# Exploring a minibinder against small nuclear ribonucleoprotein F

Our target was the eukaryotic small nuclear ribonucleoprotein F.

Target sequence: MSKIEALAPKPFLYDLKGKKIAVRLKWGGMEYRGILASVDSYMNLQLAATEEWIDGANKGPLGEVLIRCNNVLFVRGIDDEQQQSQQQQQE

Starting binder: PSAEEKVEALARKLAEKYAEAPGLYLFGGEAYDEEEDKILHLWIYALRDENGEITLKLYYGVAKPDKPEDIEERELTESQLEVIAKAVEANN

The two are predicted to dock like this:
Amino acid sequence: MSKIEALAPKPFLYDLKGKKIAVRLKWGGMEYRGILASVDSYMNLQLAATEEWIDGANKGPLGEVLIRCNNVLFVRGIDDEQQQSQQQQQE
Amino acid sequence: PSAEEKVEALARKLAEKYAEAPGLYLFGGEAYDEEEDKILHLWIYALRDENGEITLKLYYGVAKPDKPEDIEERELTESQLEVIAKAVEANN
Repeated sequence: MSKIEALAPKPFLYDLKGKKIAVRLKWGGMEYRGILASVDSYMNLQLAATEEWIDGANKGPLGEVLIRCNNVLFVRGIDDEQQQSQQQQQE
Repeated sequence: PSAEEKVEALARKLAEKYAEAPGLYLFGGEAYDEEEDKILHLWIYALRDENGEITLKLYYGVAKPDKPEDIEERELTESQLEVIAKAVEANN
């Protein structure tokens, strides 16, 4: 049985600063995807270049978004390979 | 079944429901412990591998209400584990 890399929550999020992440909210099939700009001690998240995603569909840009921790269902990194068919980071 | 086992079972159900693709997910939860006057935190790392197996790692934290930003990572007591399990279950 594989073990998860043992990271405390803040180091996990800190390692994601400056990288693209997905933040799934507790309802609505809603996700915000953007660059993690900051994390506070409550895990409130500030995202930059944020796009709203509903049910897997990109609904457009929102810019800077502050996401309160109590609305968050989960956080995951969107690594570079996540951009499979259409790249959002074209030069 | 211990309180810790109850929390782990809830965490597994959450991850099975929402961690639909391979990857590492971080879920969070919080609750208030009236007996100790403390804010309790739970963080759930869920790793879903390519075979669909889910591995969990749970972290706990405690903060005082007058300085809620000062979260101290530590194990929770049996009573505190029961409190946070109920809060997580109620929000699900």

Every structure and binding outcome here was predicted from a modeled interface, not measured.

## 1. Phe27His

We began with the starting binder as the template, meaning the best design so far. Mutating it with Phe27His brought a predicted loss in affinity. Phe27, on the binder's first strand, had rested against target Leu73 and Phe74. The mutant could not be placed reliably, but a smaller, polar ring plausibly suited that hydrophobic pair less well.

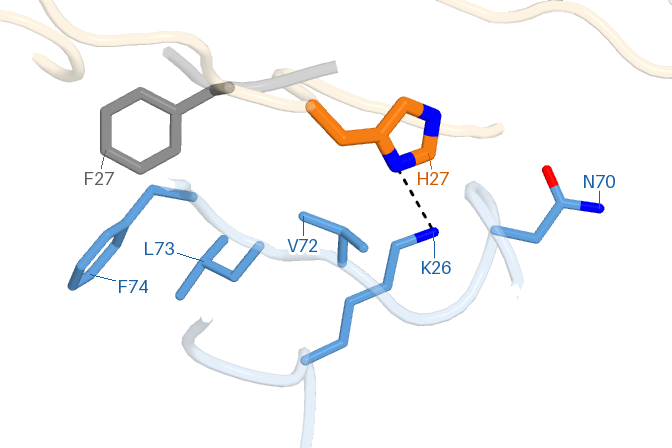
Phe27His near target Leu73 and Phe74, with the old side chain gray, the new one orange and target residues blue. Here and below, any dashes link polar atoms that lie close in one sampled model; the description keeps to bonds found in a majority of the models.

## 2. Trp43Phe and Tyr45Val

Trp43Phe with Tyr45Val yielded a binder expected to grip less firmly than the template. On the second strand, Trp43 had covered target Pro9. Tyr45 had met target Ile4, Leu7 and Phe12 and hydrogen-bonded to the backbone of Leu7 and Ala8. Both side chains shrank, but the new binding geometry was uncertain, and neither mutation could be blamed alone.

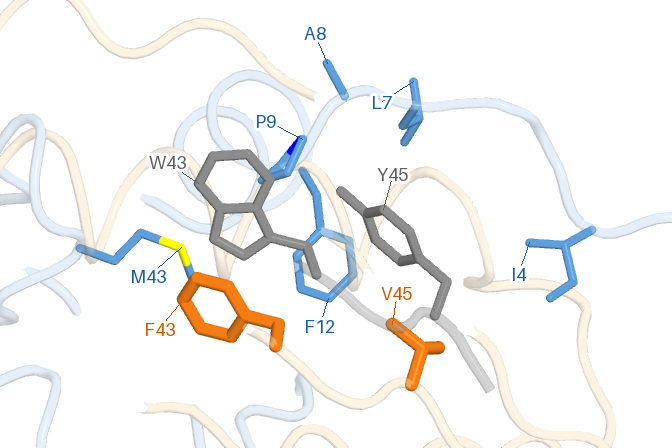
Trp43Phe and Tyr45Val laid onto the template's pose, near target Leu7, Pro9 and Phe12.

## 3. Trp43Phe and Tyr45Asp

According to the model, Trp43Phe with Tyr45Asp decreased binding. Again, no dependable complex emerged. Aspartate would have put a charge where tyrosine's ring met target Ile4, Leu7 and Phe12, probably a poor trade, though losing the tryptophan may also have mattered.

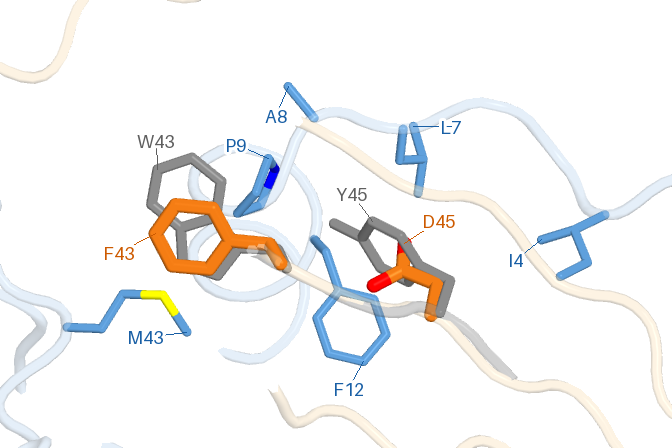
Trp43Phe and Tyr45Asp laid onto the template's pose, near target Leu7, Pro9 and Phe12.

## 4. Phe27Val and Glu69Ala

For Phe27Val with Glu69Ala, predicted affinity went down. This design removed both the ring beside target Leu73 and Phe74 and a loop glutamate that had leaned on target Tyr42. Lost packing was a reasonable guess, but we had no trustworthy structure to check it against.

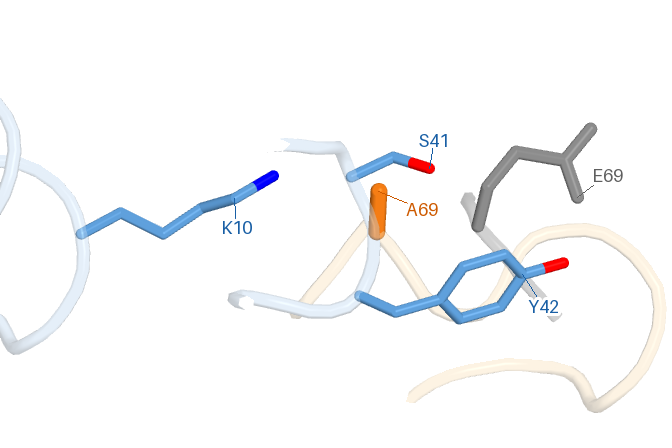
Glu69Ala near target Lys10, Ser41 and Tyr42.

## 5. Leu47Ala and Tyr59Asn

With Leu47Ala and Tyr59Asn in place, modeled binding was about the same as the template's. The binder shifted, and its positions 45, 47 and 57 lost contact with target Ile4. On the third strand, Tyr59 had only grazed target Ala6 and Leu7, whereas Asn59 hydrogen-bonded to the Leu7 backbone. Perhaps these changes offset each other. The template stayed.

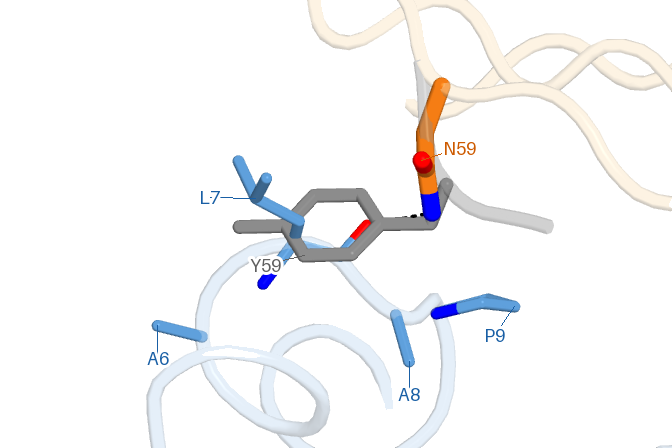
Tyr59Asn near target Ala6, Leu7, Ala8 and Pro9.

## 6. Thr55Ser and Asn92Gln

Thr55Ser with Asn92Gln gave essentially no change in computed affinity. Serine lacks threonine's methyl group, and this third-strand position let go of target Ile4, as did binder Tyr45 and Lys57. Tyr45 picked up target Ala6, while the binder's terminal residue made no lasting contact in either form. Those Ile4 contacts seemed dispensable, and the template again stayed.

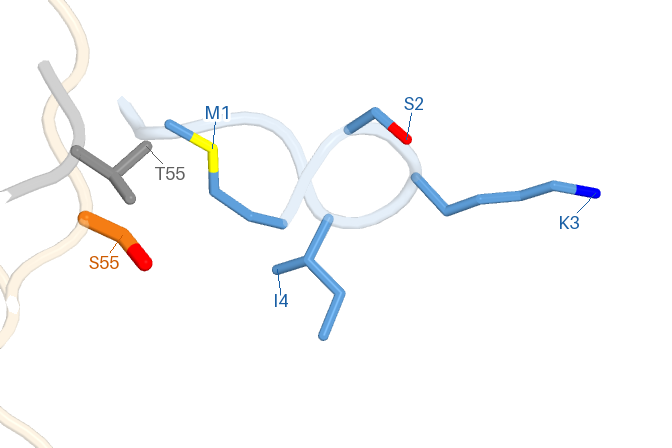
Thr55Ser near target Met1 through Ile4.

## 7. Gly28Met and Thr55Ser

Gly28Met with Thr55Ser yielded a binder predicted to grip far more firmly. Gly28, on the first strand, had merely brushed target Leu73. Met28 formed a backbone-to-backbone hydrogen bond with it and settled against target Val72. Ser55 kept only a faint touch on target Ile4, and binder Glu69 gained target Ser41.

Because Thr55Ser had just appeared in a neutral design, methionine was the likelier cause, perhaps by extending the strand pairing and covering hydrophobic surface. Both mutations entered the template.

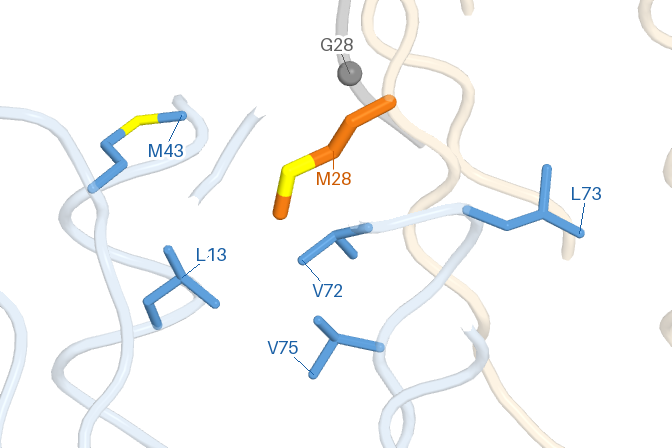
Gly28Met near target Leu13, Val72 and Leu73.

## 8. Trp43Ile

In the model, Trp43Ile greatly decreased binding relative to this new template. Tryptophan had spanned target Pro9 and Met43, but isoleucine reached only Pro9. Being hydrophobic was apparently not enough without the breadth of the double ring.

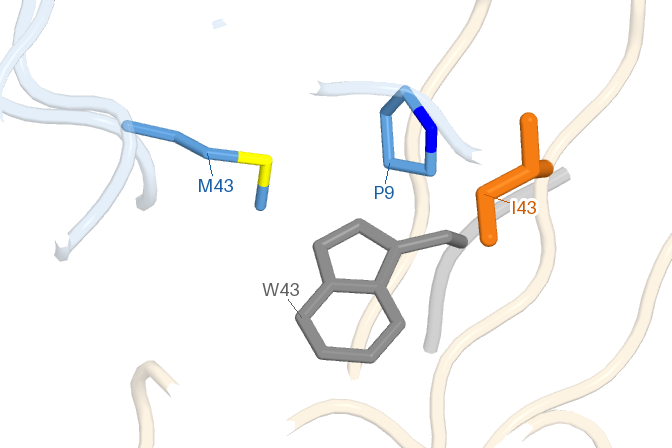
Trp43Ile near target Pro9 and Met43.

## 9. Tyr45Phe

For Tyr45Phe, predicted affinity fell sharply. The ring still met target Leu7 and Phe12, and added Pro9, but the hydrogen bonds to the Leu7 and Ala8 backbone disappeared. Binder Tyr59 gained target Leu7, while binder Tyr18, Leu26 and Glu69 lost target Arg24, Pro9 and Ser41, respectively. In this template, the new packing apparently did not repay those losses.

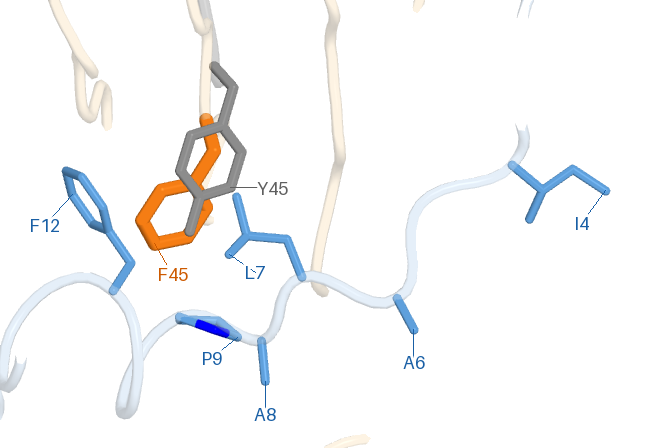
Tyr45Phe near target Leu7, Ala8, Pro9 and Phe12.

## 10. Met28Ile

With Met28Ile in place, modeled binding was weaker than the template's. Yet isoleucine kept the contact with target Val72 and the backbone bond to Leu73, and even added target Cys69. The contacts did not explain this result, although a branched side chain may have fitted less comfortably than flexible methionine.

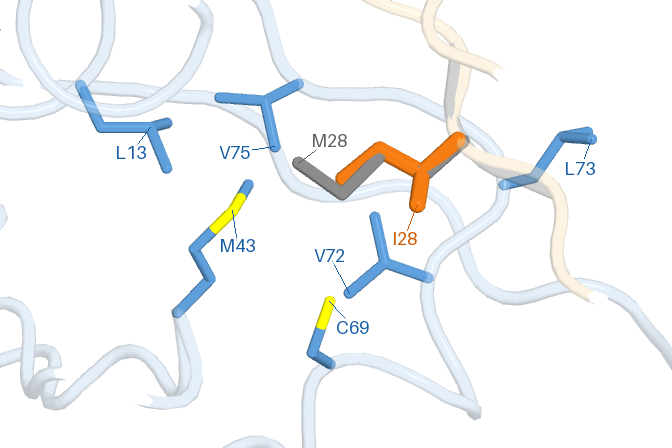
Met28Ile near target Cys69, Val72 and Leu73.

## 11. Tyr59Ile

Tyr59Ile produced a predicted gain in affinity. In the template, Tyr59 had lain against target Ala6 and hydrogen-bonded to its backbone. Isoleucine met target Leu7 instead, and binder Leu14 gained contact with target Leu73. Hydrophobic packing here may have been worth more than the hydrogen bond. This design became the template.

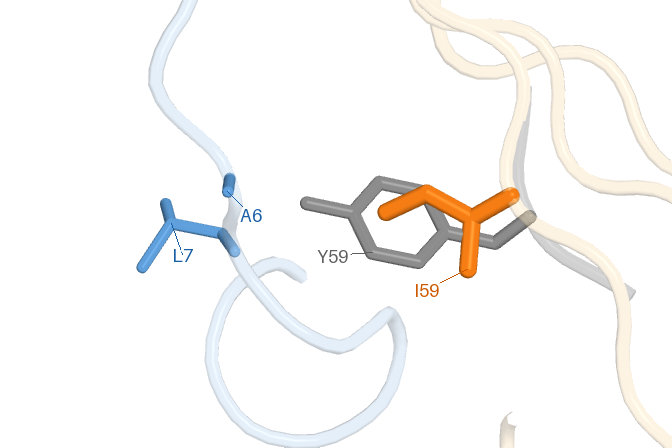
Tyr59Ile near target Ala6 and Leu7.

## 12. Leu24Asn and Met28Gly

Leu24Asn with Met28Gly gave a binder expected to grip far less firmly. On the first strand, Leu24 had pressed against target Phe12, which polar asparagine only skimmed. Glycine gave up target Leu13 and Val72 and the backbone bond to Leu73. Binder Glu30 also lost its salt bridge to target Lys26. Either mutation could have contributed.

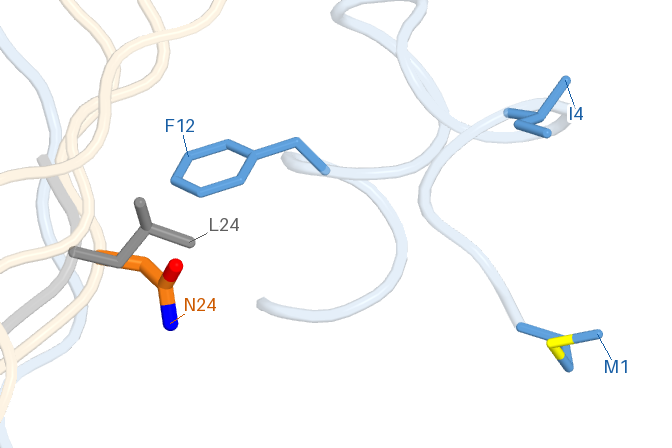
Leu24Asn near target Met1, Ile4 and Phe12.

## 13. Tyr45Phe

According to the model, Tyr45Phe, now made alongside Ile59, increased binding. The hydrogen bonds vanished as before, but this time the ring nestled among target Ile4, Leu7, Ala8, Pro9 and Phe12. Binder Leu24 and Leu26 gained target Leu7 and Leu13, respectively. Binder Glu30 traded its salt bridge for contact with target Asn70, and binder Glu69 lost a hydrogen bond to target Lys10.

Why the reversal from design 9? The templates differed only at position 59, so isoleucine there presumably let the ring seat more fully. Phe45 joined the template.

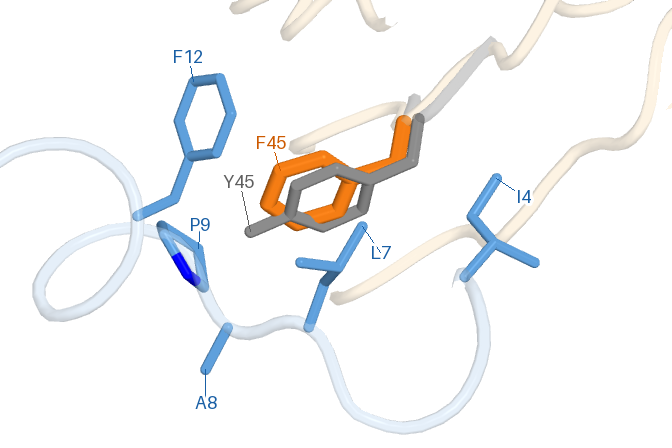
Tyr45Phe near target Ile4, Leu7, Ala8, Pro9 and Phe12.

## 14. Leu26Gly and Phe45Val

For Leu26Gly with Phe45Val, computed affinity dropped steeply. Position 26 kept its backbone bond to target Val75 but lost target Pro9, Phe12 and Leu13. Of the ring's former partners, Val45 retained only Ile4. The two effects could not be separated, but backbone pairing seemed a poor substitute for hydrophobic bulk.

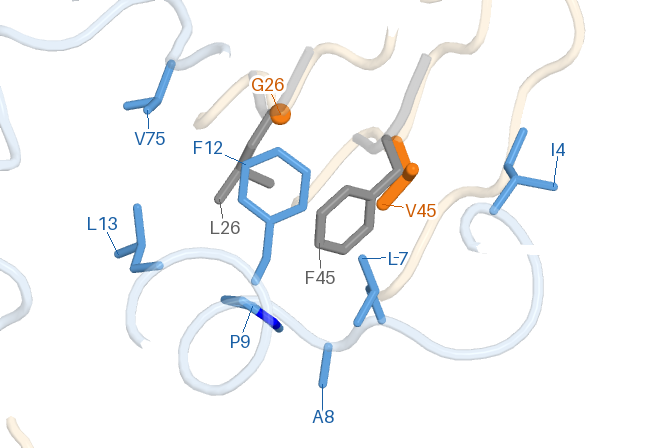
Leu26Gly and Phe45Val near target Ile4, Pro9, Phe12, Leu13 and Val75.

## 15. Asn91Leu

With Asn91Leu in place, predicted binding was far weaker than the template's. Asn91, in the binder's second helix, had scarcely reached target Lys26, and the mutant's placement was unreliable. So slight a contact did not account for so large a loss.

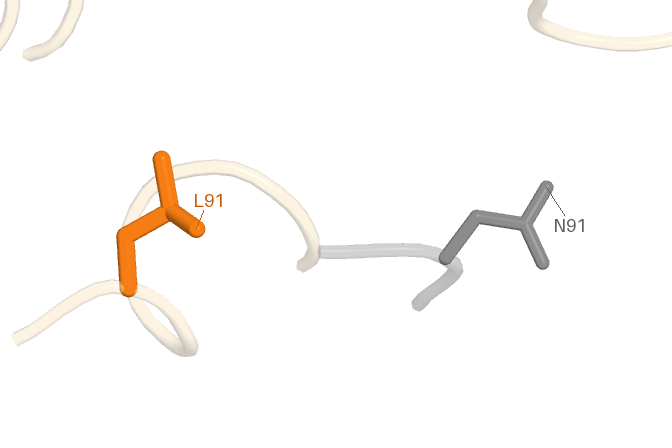
Asn91Leu laid onto the template's pose, with no target residue close enough to draw.

## 16. Phe45His

Phe45His brought a large predicted loss in affinity. Histidine held onto target Phe12 alone, and binder Leu24, Met28 and Glu30 lost target Leu7, Leu13 and Asn70, respectively. A smaller, more polar ring probably filled this hydrophobic site poorly.

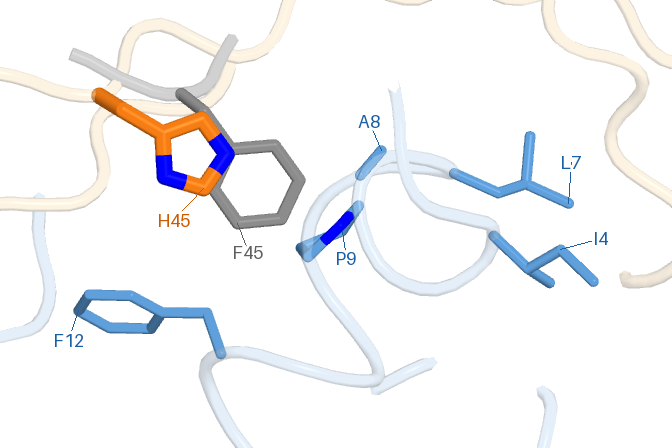
Phe45His near target Ile4, Leu7, Pro9 and Phe12.

## 17. Trp43Phe

Trp43Phe, on its own, yielded a binder expected to grip far less firmly. There was no reliable structure to inspect, but phenylalanine, like isoleucine earlier, may have been too small to bridge target Pro9 and Met43.

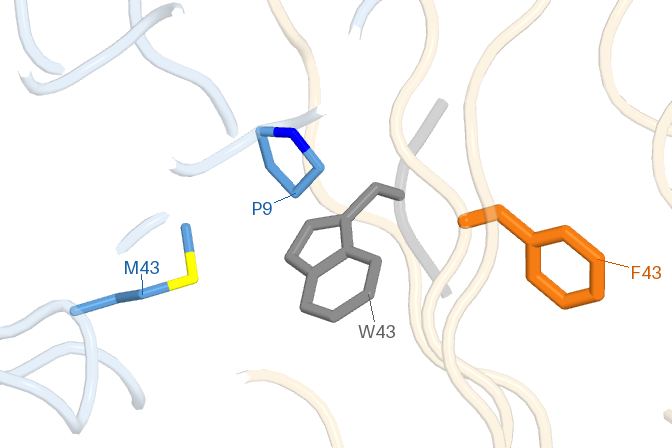
Trp43Phe near target Pro9 and Met43.

## 18. Met28Gly

In the model, Met28Gly alone greatly decreased binding. Contact with target Leu13 and Val72 disappeared, along with the backbone bond to Leu73. Binder Tyr18 and Glu30 also lost target Arg24 and Asn70, respectively. Because Ser55 remained, this isolated methionine's contribution and supported our reading of design 7.

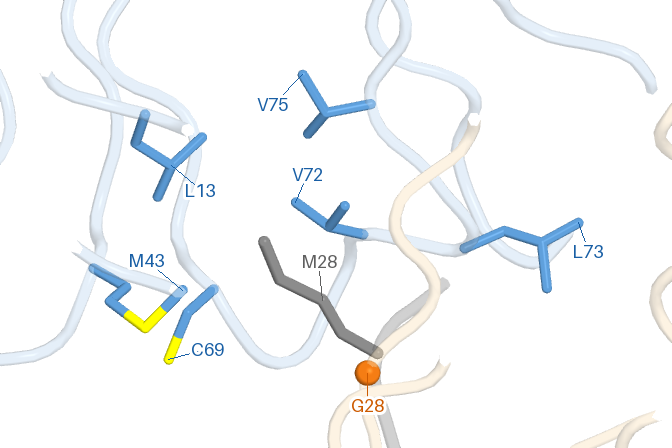
Met28Gly near target Leu13, Val72 and Leu73.

## What this target wanted from a binder

The best overall was design 13, which carried Gly28Met, Tyr45Phe, Thr55Ser and Tyr59Ile. Its interface was modeled with confidence, and it was predicted to bind far better than the start.

Final binder: PSAEEKVEALARKLAEKYAEAPGLYLFMGEAYDEEEDKILHLWIFALRDENGEISLKLIYGVAKPDKPEDIEERELTESQLEVIAKAVEANN

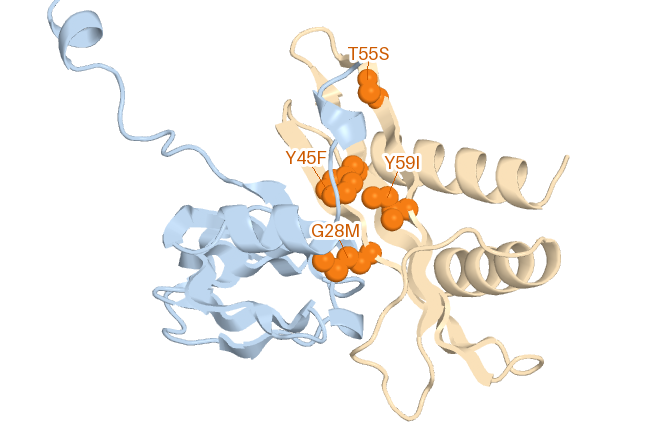
The final complex, with the target pale blue, the binder pale orange and side chains that differ from the start as orange spheres.

So what did the predictions favor? First, a binder strand that paired through positions 26 and 28 with the backbone of target Val75 and Leu73, and carried substantial hydrophobic side chains. Binder Leu24, Leu26 and Met28 covered the patch around target Phe12, Leu13 and Val72, with methionine preferred to isoleucine or glycine at 28. The binder's aromatic Tyr18, Tyr25 and Phe27 gathered around target Phe74, though those tyrosines were never varied.

Second, they favored broad hydrophobic cover around target Pro9, from tryptophan at binder position 43, phenylalanine at 45 and isoleucine at 59. The last two choices were linked: with tyrosine at 59, tyrosine was much the better residue at 45. The binder's Pro68 and Glu69 also met target Tyr42, but their importance was never isolated.

Finally, the predictions argued against shrinking Trp43, putting histidine at 27 or 45, stripping side chains from the paired strand and, for unclear reasons, placing leucine at 91.